# Designing a nanobody against a Vibrionaceae acetyltransferase

Target, an acetyltransferase from Vibrionaceae: MYMIERATIDDIEKLVEIQVSAFENDRKQCGSGPPGFDSHEYQTQCLERYSYFVIKSSSNVVGGFYYSLSEENLSLIRLFVDPNFQRQGLGGNALNFLINQVRTGMYIELETPTFSVEVQRFYEKSGFQKVQRIQYPSGSSYLYRKLC

Starting nanobody, numbered sequentially along the chain: EVQLVESGGGLVQPGGSLRLSCAASGVTSSINVMGWFRQAPGKGREFVATHSRYGSSSRTNYADSVKGRFTISRDNAGNSVYLQMNSLRAEDTAVYYCLFREYIERSPIGFYDYWGQGTQVTVSS

Backbone model:
């Protein structure tokens, strides 16, 4: 049984631990994962800046996600799951939770790099649509949106 | 557009030291990584060291093979990164590439990399 609850300061050490584990290959290959994945200080600031939730299995934190919310849309910033609990539908459960956080007519949106084909398939299977290609100096991403 | 200028490579004897520099221009993000990768002949590009910037806070990471010998630092403006390489060994011989990594904060998995042209480091007696 999985539960989604608002993260607290007491969760931060575990949330960093999970991200370090989830992004270990990136760290070993590239010297870094996503912004602040390994920083207690950065993740603590995320509690204040974003809506931050934990995913629990039997009272244990096994994942997390955070987003920002405006009047027009919800922007999903990060979603991560303990490698030992991946492929159990936790990503889909998190997306269902996000759908319940928005009113009819709002969008849920995110960006994913154009080279991340498997991640693109996951969001498309979940009802997101590719709406724009965003060019950055080093590469590009797709903006995905789901109308709720 | 971010552009990177590397300097400081050269020929040095085993046990010697070198200091690499990389200056970035066109930087617009306060959430980014600067660092160094290297490529020896016949091998893939491997991580050496990074300095991650999160607004006013930062983190460093090192490959196990250089930990304790190499030190990464960054200037106060955050647009230049330095690699102090001490106790150099023959296996440190490689082309060293400066990395600038721009995070996409709203992306759950996104970053984009810019690479320098490379500077040769040769450790030989």
């Amino acid at each position: 049984m999985y539960m989604i609850e608002r993260a607290t300061i007491d969760d931060i050490e575990k949330l960093v631990e999970i991200q370090v584990s989830a992004f270990e290959n990136d760290r070993k290959q590239c010297g870094s994962g996503p912004p602040g994945f390994d920083s207690h200080e950065y993740q603590t600031q995320c509690l204040e800046r974003y809506s931050y939730f934990v995913i629990k299995s039997s009272s244990n934190v096994v994942g997390g996600f955070y987003y920002s919310l405006s009047e027009e849309n919800l922007s999903l910033i990060r979603l991560f799951v303990d490698p030992n609990f991946q492929r159990q539908g936790l990503g889909g459960n998190a997306l269902n939770f996000l759908i319940n956080q928005v009113r009819t007519g709002m969008y849920i949106e995110l960006e994913t790099p154009t080279f991340s084909v498997e991640v693109q398939r996951f969001y498309e299977k979940s009802g997101f649509q590719k709406v724009q290609r965003i060019q950055y100096p080093s590469g590009s991403s797709y903006l995905y949106r789901k109308l709720c | 557009e971010v552009q990177l200028v590397e300097s400081g490579g050269g020929l040095v004897q085993p046990g010697g030291s070198l200091r690499l520099s990389c200056a970035a221009s066109g930087v617009t993000s306060s959430i980014n990584v600067m660092g160094w990768f290297r490529q020896a002949p016949g091998k893939g590009r491997e991580f050496v060291a990074t300095h991650s910037r999160y607004g006013s806070s930062s983190r460093t990471n090192y490959a196990d093979s250089v930990k304790g010998r190499f030190t990464i630092s960054r200037d106060n403006a955050g647009n230049s990164v330095y690699l102090q390489m001490n106790s150099l060994r023959a296996e440190d011989t490689a082309v060293y590439y400066c990395l600038f990594r721009e995070y996409i904060e709203r992306s759950p998995i996104g970053f984009y990399d810019y690479w320098g042209q490379g500077t040769q480091v040769t450790v030989s007696s």

All structures and binding effects here are computed predictions, not measurements.

## Trial 1

V33->T + Y54->H + Y114->S seems to diminish predicted affinity sharply, leaving no reliable pose. In the parent, the starting nanobody, Y54 of CDR2 lies against the target's P35, G36, S39 and Y42. The binder's V33 only grazes target S32, and Y114 has no steady partner. Histidine's smaller, more polar ring at 54 is therefore the likeliest cause, though the swaps are not separated.

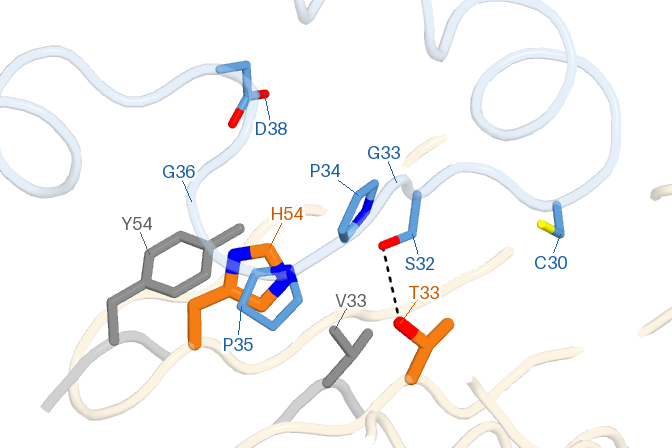
Y54->H and V33->T by target S32, P35, G36 and D38, with old side chains gray, new ones orange and target residues blue. Here and below, any dashes link polar atoms that lie close in one sampled model; the description keeps to bonds found in a majority of the models.

## Trial 2

Applied to this binder, Y54->R + R59->T + Y103->S + I109->S is predicted to be highly detrimental to binding, with no dependable placement. Besides Y54, it replaces R59, which rests on target D38, and I109, which meets target P113. It also removes CDR3's Y103, which hydrogen-bonds to target S32 and the G33 backbone while covering P34 and P35. Proline rings pair well with aromatic faces, which neither arginine nor serine offers.

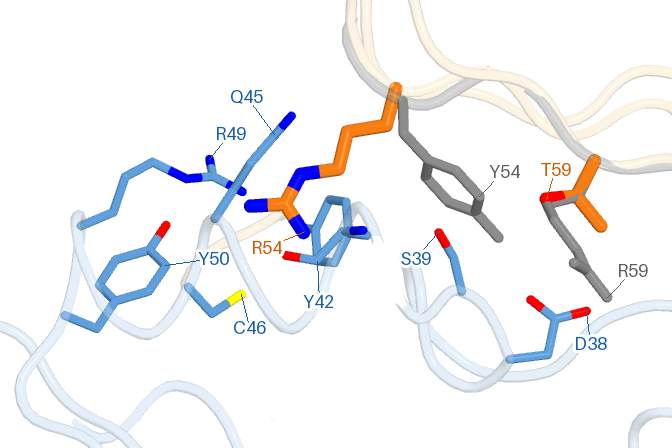
Y54->R and R59->T, overlaid on the parent's pose near target D38, S39 and Y42.

## Trial 3

Scored against the parent, I31->F + R106->G is predicted to bind far worse, and its position is uncertain. The contacts explain little: CDR1's I31 only brushes target Y42, and CDR3's R106 skims target S75, L76 and I77. A bulky ring or a flexible glycine might disturb the binder's loops.

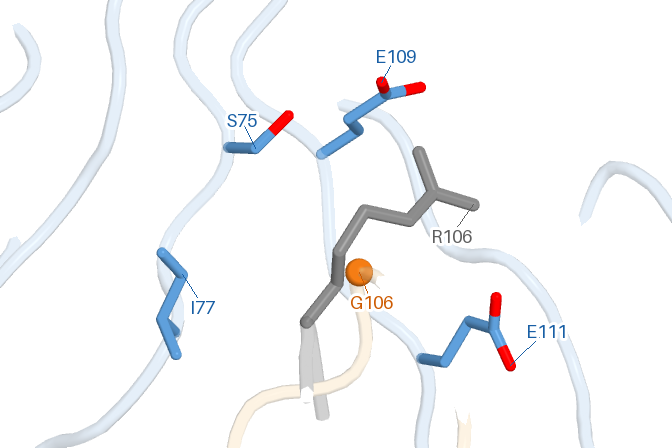
R106->G, overlaid on the parent's pose near target S75, I77 and E111.

## Trial 4

For S52->G + R101->L + Y103->L + Y112->T, the predicted effect on binding is strongly unfavorable, with no trustworthy complex. The binder's S52 and R101 are marginal contacts near target S32, while Y112 leans on target Y136. Leucine at 103 has neither a flat ring nor a hydroxyl for the target's S32–P35 stretch, a plausible part of the loss.

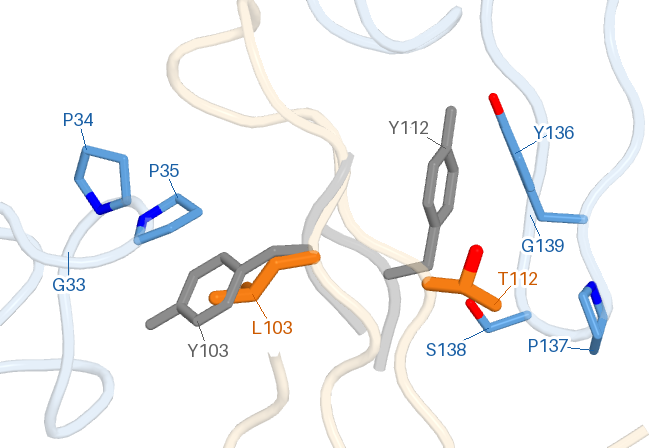
Y103->L and Y112->T, overlaid on the parent's pose by target P34, P35 and Y136.

## Trial 5

T50->H + I104->R + Y114->W seems to lower predicted affinity greatly, and no convincing pose emerges. CDR2's T50 sits against target G31 and hydrogen-bonds to its backbone, a close approach that may leave no room for histidine. Arginine also brings a charge to where the binder's I104 makes a nonpolar contact with target Y136.

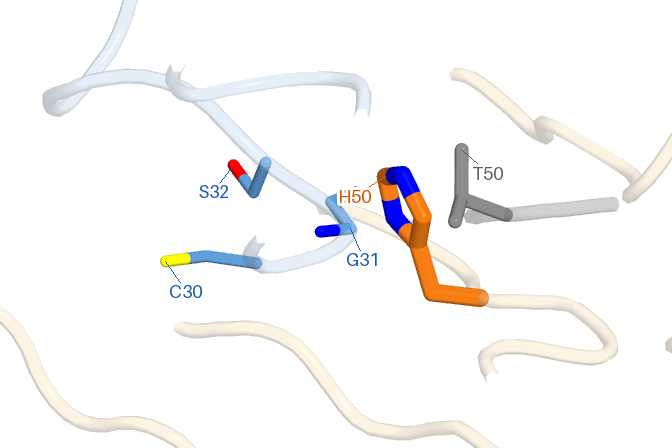
T50->H beside target C30, G31 and S32.

## Trial 6

Y54->D + Y114->I is predicted to harm binding severely, again without a credible pose. Since the binder's Y114 has no steady contact, suspicion falls on 54. Aspartate gives up the ring covering target P35 and G36 and puts negative charge near target D38.

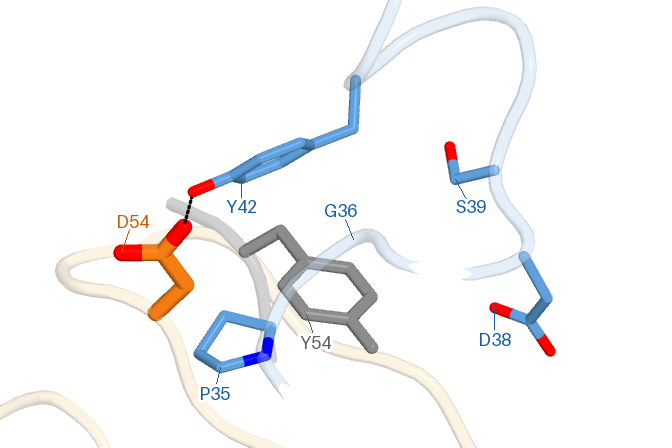
Y54->D near target P35, G36, D38 and Y42.

## Trial 7

Compared with the parent, Y54->W + Y103->W + F111->Y is predicted to bind better, and it becomes the new parent. The binder's W54 spreads across target P34 through F37 and hydrogen-bonds to D38, in place of tyrosine's reach to S39 and Y42. W103 loses tyrosine's hydrogen bonds but covers target G33, P34 and P35. Y111 meets target S138, where phenylalanine had no steady partner.

Broad rings plausibly suit this target loop, whose glycines and prolines offer exposed backbone and nonpolar surface. The credit belongs to the swaps jointly.

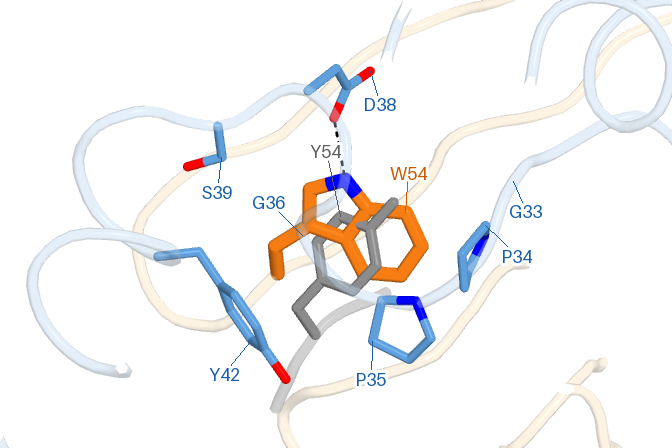
Y54->W against target P34, P35, G36 and D38.

## Trial 8

With S56->T + Y112->T, the expected effect on binding is unfavorable, so the parent stays. The binder's S56 hydrogen-bonds to target E41, whereas T56 only skims E41 and Q45. T112 keeps tyrosine's contact with target P137 but not Y136. Elsewhere, binder V-shaped contacts are not at issue so much as neighbors: I104 leaves target Y136 as I109 reaches it, and W103 loses P34 as W54 gains S39. The missing hydrogen bond may contribute.

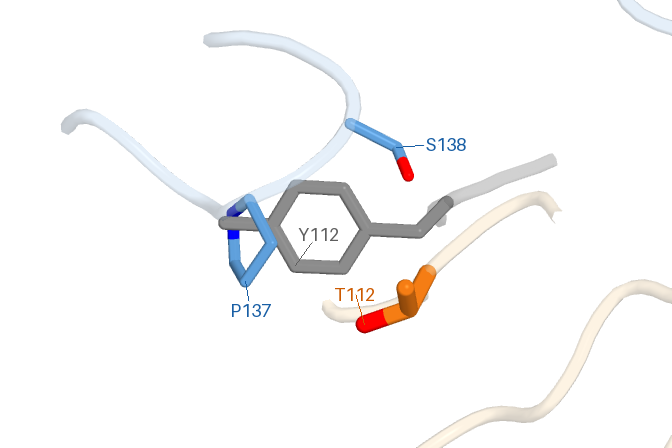
Y112->T by target P137 and S138, with the parent overlaid on the variant's pose.

## Trial 9

V33->I + W103->Y + I109->P seems to weaken predicted binding greatly, and the pose shifts. Binder position 33 still only grazes target S32. Y103 retains only P35 of tryptophan's target contacts, and P109 meets target I77 instead of P113. Binder E105 gains a salt bridge to target R49, but W54 loses F37 and I104 loses Y136. The smaller ring, or proline's constraint on CDR3, may unseat the binder.

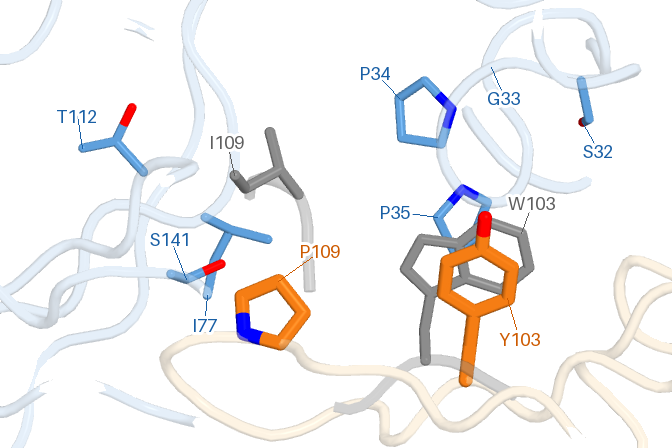
W103->Y and I109->P near target G33, P34, P35 and I77.

## Trial 10

Applied to the parent, V33->I + S57->D + I104->V + P108->T is predicted to benefit binding, and all are carried forward. The clearest gain is in CDR3: P108 only brushes its target neighbors, whereas T108 settles against target P35, and I109 adds target E111. V104 keeps the Y136 contact, and I33 remains marginal at S32.

The binder's D57 preserves serine's hydrogen bond to target S39 and touches E41, despite their like charges. W54 loses target F37 and W103 loses P34. Replacing a rigid proline may let CDR3 fit better, though no swap is isolated.

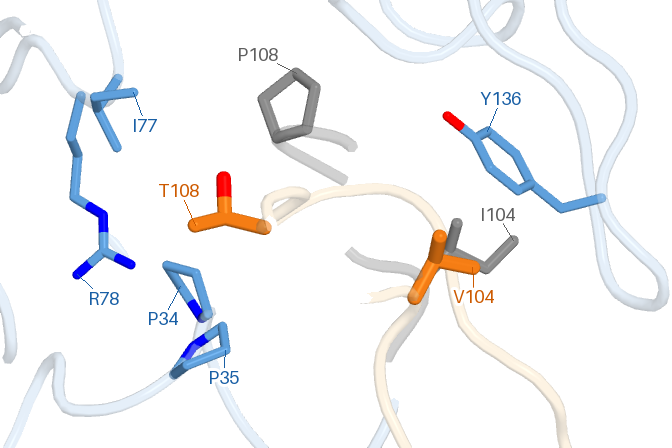
P108->T and I104->V near target P35 and Y136, with the parent overlaid on the variant's pose.

## Trial 11

Set against the parent, W54->S + W103->Y is predicted to bind far worse, in a shifted pose. The binder's W54 covers target P35, G36 and S39 and hydrogen-bonds to D38; serine merely grazes S39 and Y42. Y103 still meets target P35, so 54 looks the larger loss. Binder F37, T50 and R59 also lose contacts with target C30, G31 and D38 respectively, suggesting that the large ring steadies the surrounding interface.

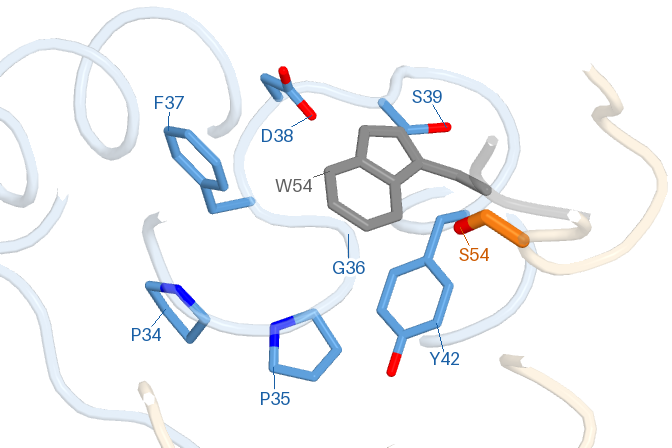
W54->S near target P35, G36, D38 and S39.

## Trial 12

For W103->V + G110->E + Y111->T, the computed effect on binding is strongly unfavorable, leaving no reliable placement. CDR3 loses the rings lying against target P35 and S138, and short, branched side chains probably cannot cover the same surface. Glutamate also adds bulk and charge where G110 passes target Y136.

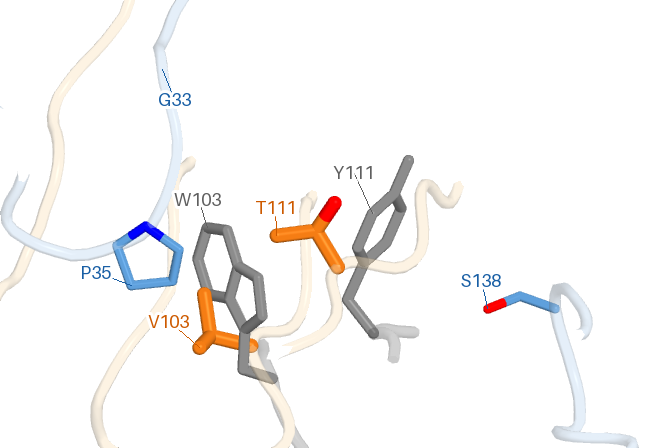
Y111->T and W103->V near target S138, G33 and P35.

## Trial 13

I31->L + S52->H seems to diminish predicted affinity. The binder's L31 keeps target P35 but loses isoleucine's Y42 contact. H52, unlike the barely engaged serine, hydrogen-bonds to target D38 and the G31 backbone and touches F37. Despite these and other nearby gains, binder Y111 loses its backbone hydrogen bond to target S138. New contacts in one place may cost the fit in another.

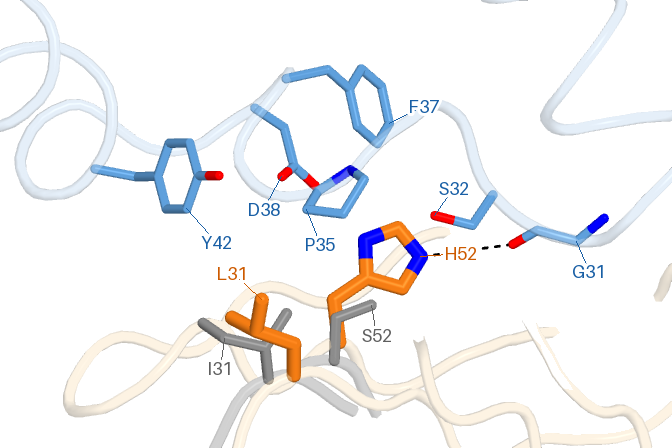
S52->H and I31->L among target G31, P35, F37, D38 and Y42.

## Trial 14

On the present parent, S56->T + Y112->T is predicted to be beneficial for binding, and both swaps are kept. This time T56 preserves the hydrogen bond to target E41. Y112 now meets only target P137, a contact threonine maintains. Binder Y111 gains a backbone-to-backbone hydrogen bond with target S138, F47 reaches K28 and W54 regains F37, while I109 loses target T112.

The same pair fares worse in trial 8, so its value evidently depends on the swaps made in trial 10.

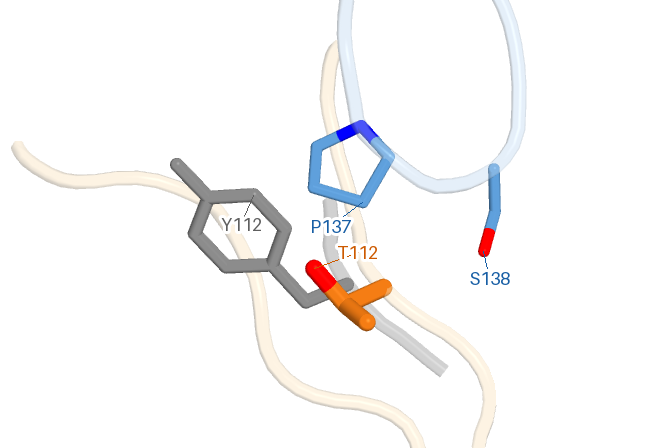
Y112->T beside target P137 and S138.

## Trial 15

Judged against the parent, I33->A + T56->I + Y111->L is predicted to bind worse. The binder's I33 now rests on target S32, a contact alanine loses. I56 has no hydroxyl for target E41, and L111 keeps a backbone hydrogen bond to target S138 but not the ring's packing. New hydrogen bonds from binder R101 to target C30 and from S107 to E111 apparently fail to compensate. Binder K67 also nears the like-charged target R27.

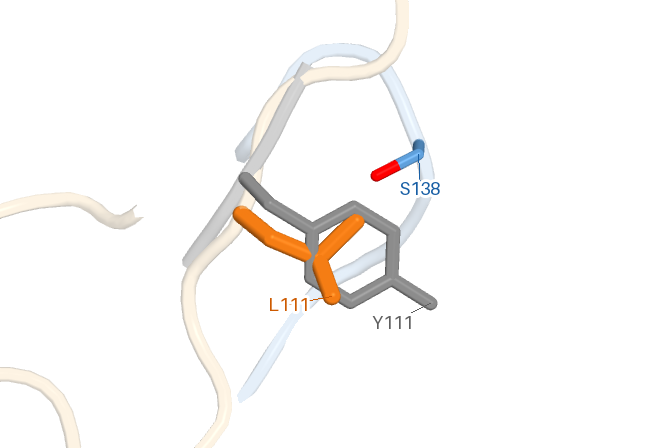
Y111->L beside target S138.

## Trial 16

With I31->P + S52->N, the predicted effect on binding is severely unfavorable, and the pose is unresolved. Proline replaces a side chain that meets target P35 and may distort CDR1. The binder's S52 scarcely reaches target S32, so its contacts do not explain the result.

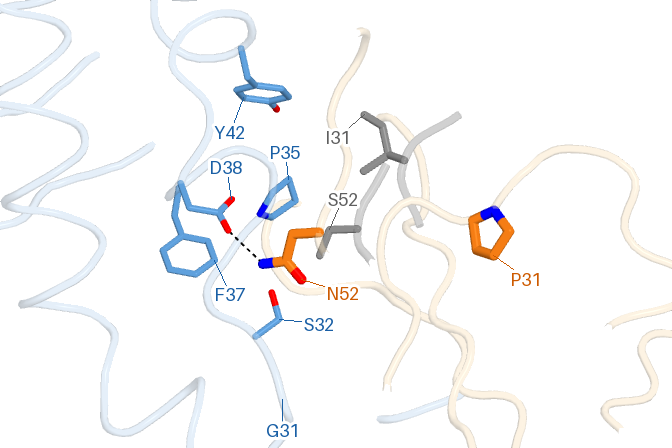
S52->N and I31->P near target S32, P35 and D38.

## Trial 17

T50->Y + S52->E + I109->L + D113->V seems to reduce predicted affinity drastically, with no dependable pose. Tyrosine may crowd target G31, where the binder's T50 hydrogen-bonds, and E52 could repel target D38. Leucine reshapes the side chain meeting target E111 and P113. Binder D113 bonds to target S138 through its backbone, which valine could in principle retain.

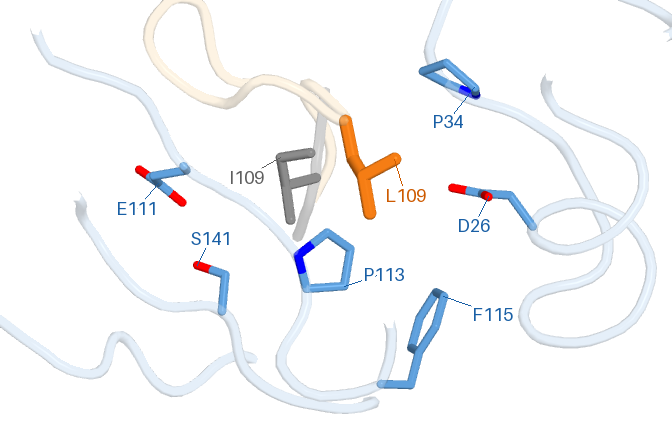
I109->L near target P34, E111 and P113.

## What the predictions favor

The best design comes from trial 14 and is predicted to bind far better than the start, with a confident interface. It carries V33->I + Y54->W + S56->T + S57->D + Y103->W + I104->V + P108->T + F111->Y + Y112->T.

Final sequence: EVQLVESGGGLVQPGGSLRLSCAASGVTSSINIMGWFRQAPGKGREFVATHSRWGTDSRTNYADSVKGRFTISRDNAGNSVYLQMNSLRAEDTAVYYCLFREWVERSTIGYTDYWGQGTQVTVSS

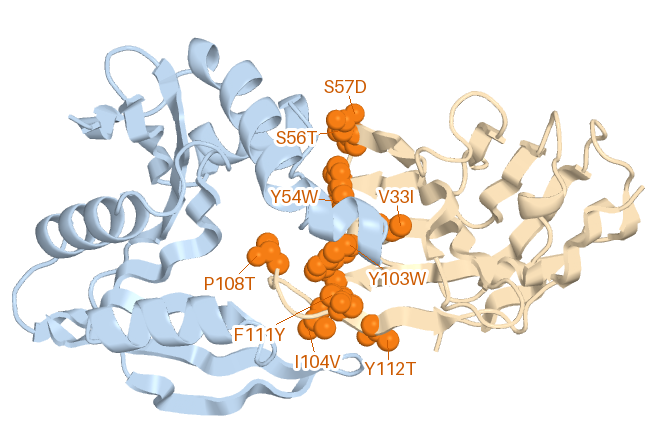
The final complex, with the target pale blue, the binder pale orange and side chains that differ from the start as orange spheres.

The predictions favor covering the target's G31–S39 loop with large aromatics at binder positions 54 and 103, preferably tryptophan. Binder I31 and T108 join them around target P35, and I33 meets S32. Compact polar residues suit the nearby hydrogen bonds: T50 to the target's G31 backbone, serine or threonine at 56 to E41, and D57 to S39. Binder R59 and N61 engage target D38, while framework F37 and F47 rest by C30 and G31.

CDR3 holds a further patch, with aliphatic V104 on target Y136, I109 on E111 and P113, and T112 on P137. Tyrosine at 111 is favored against target S138, supported by backbone hydrogen bonds from binder 111 and 113.

The predictions disfavor small or charged residues at 54, nonaromatic ones at 103 and bulky rings at 50. Every variant altering I31, S52 or I109 also fares worse. Because swaps always come in groups, these preferences are inferences, and each may change with the surrounding sequence.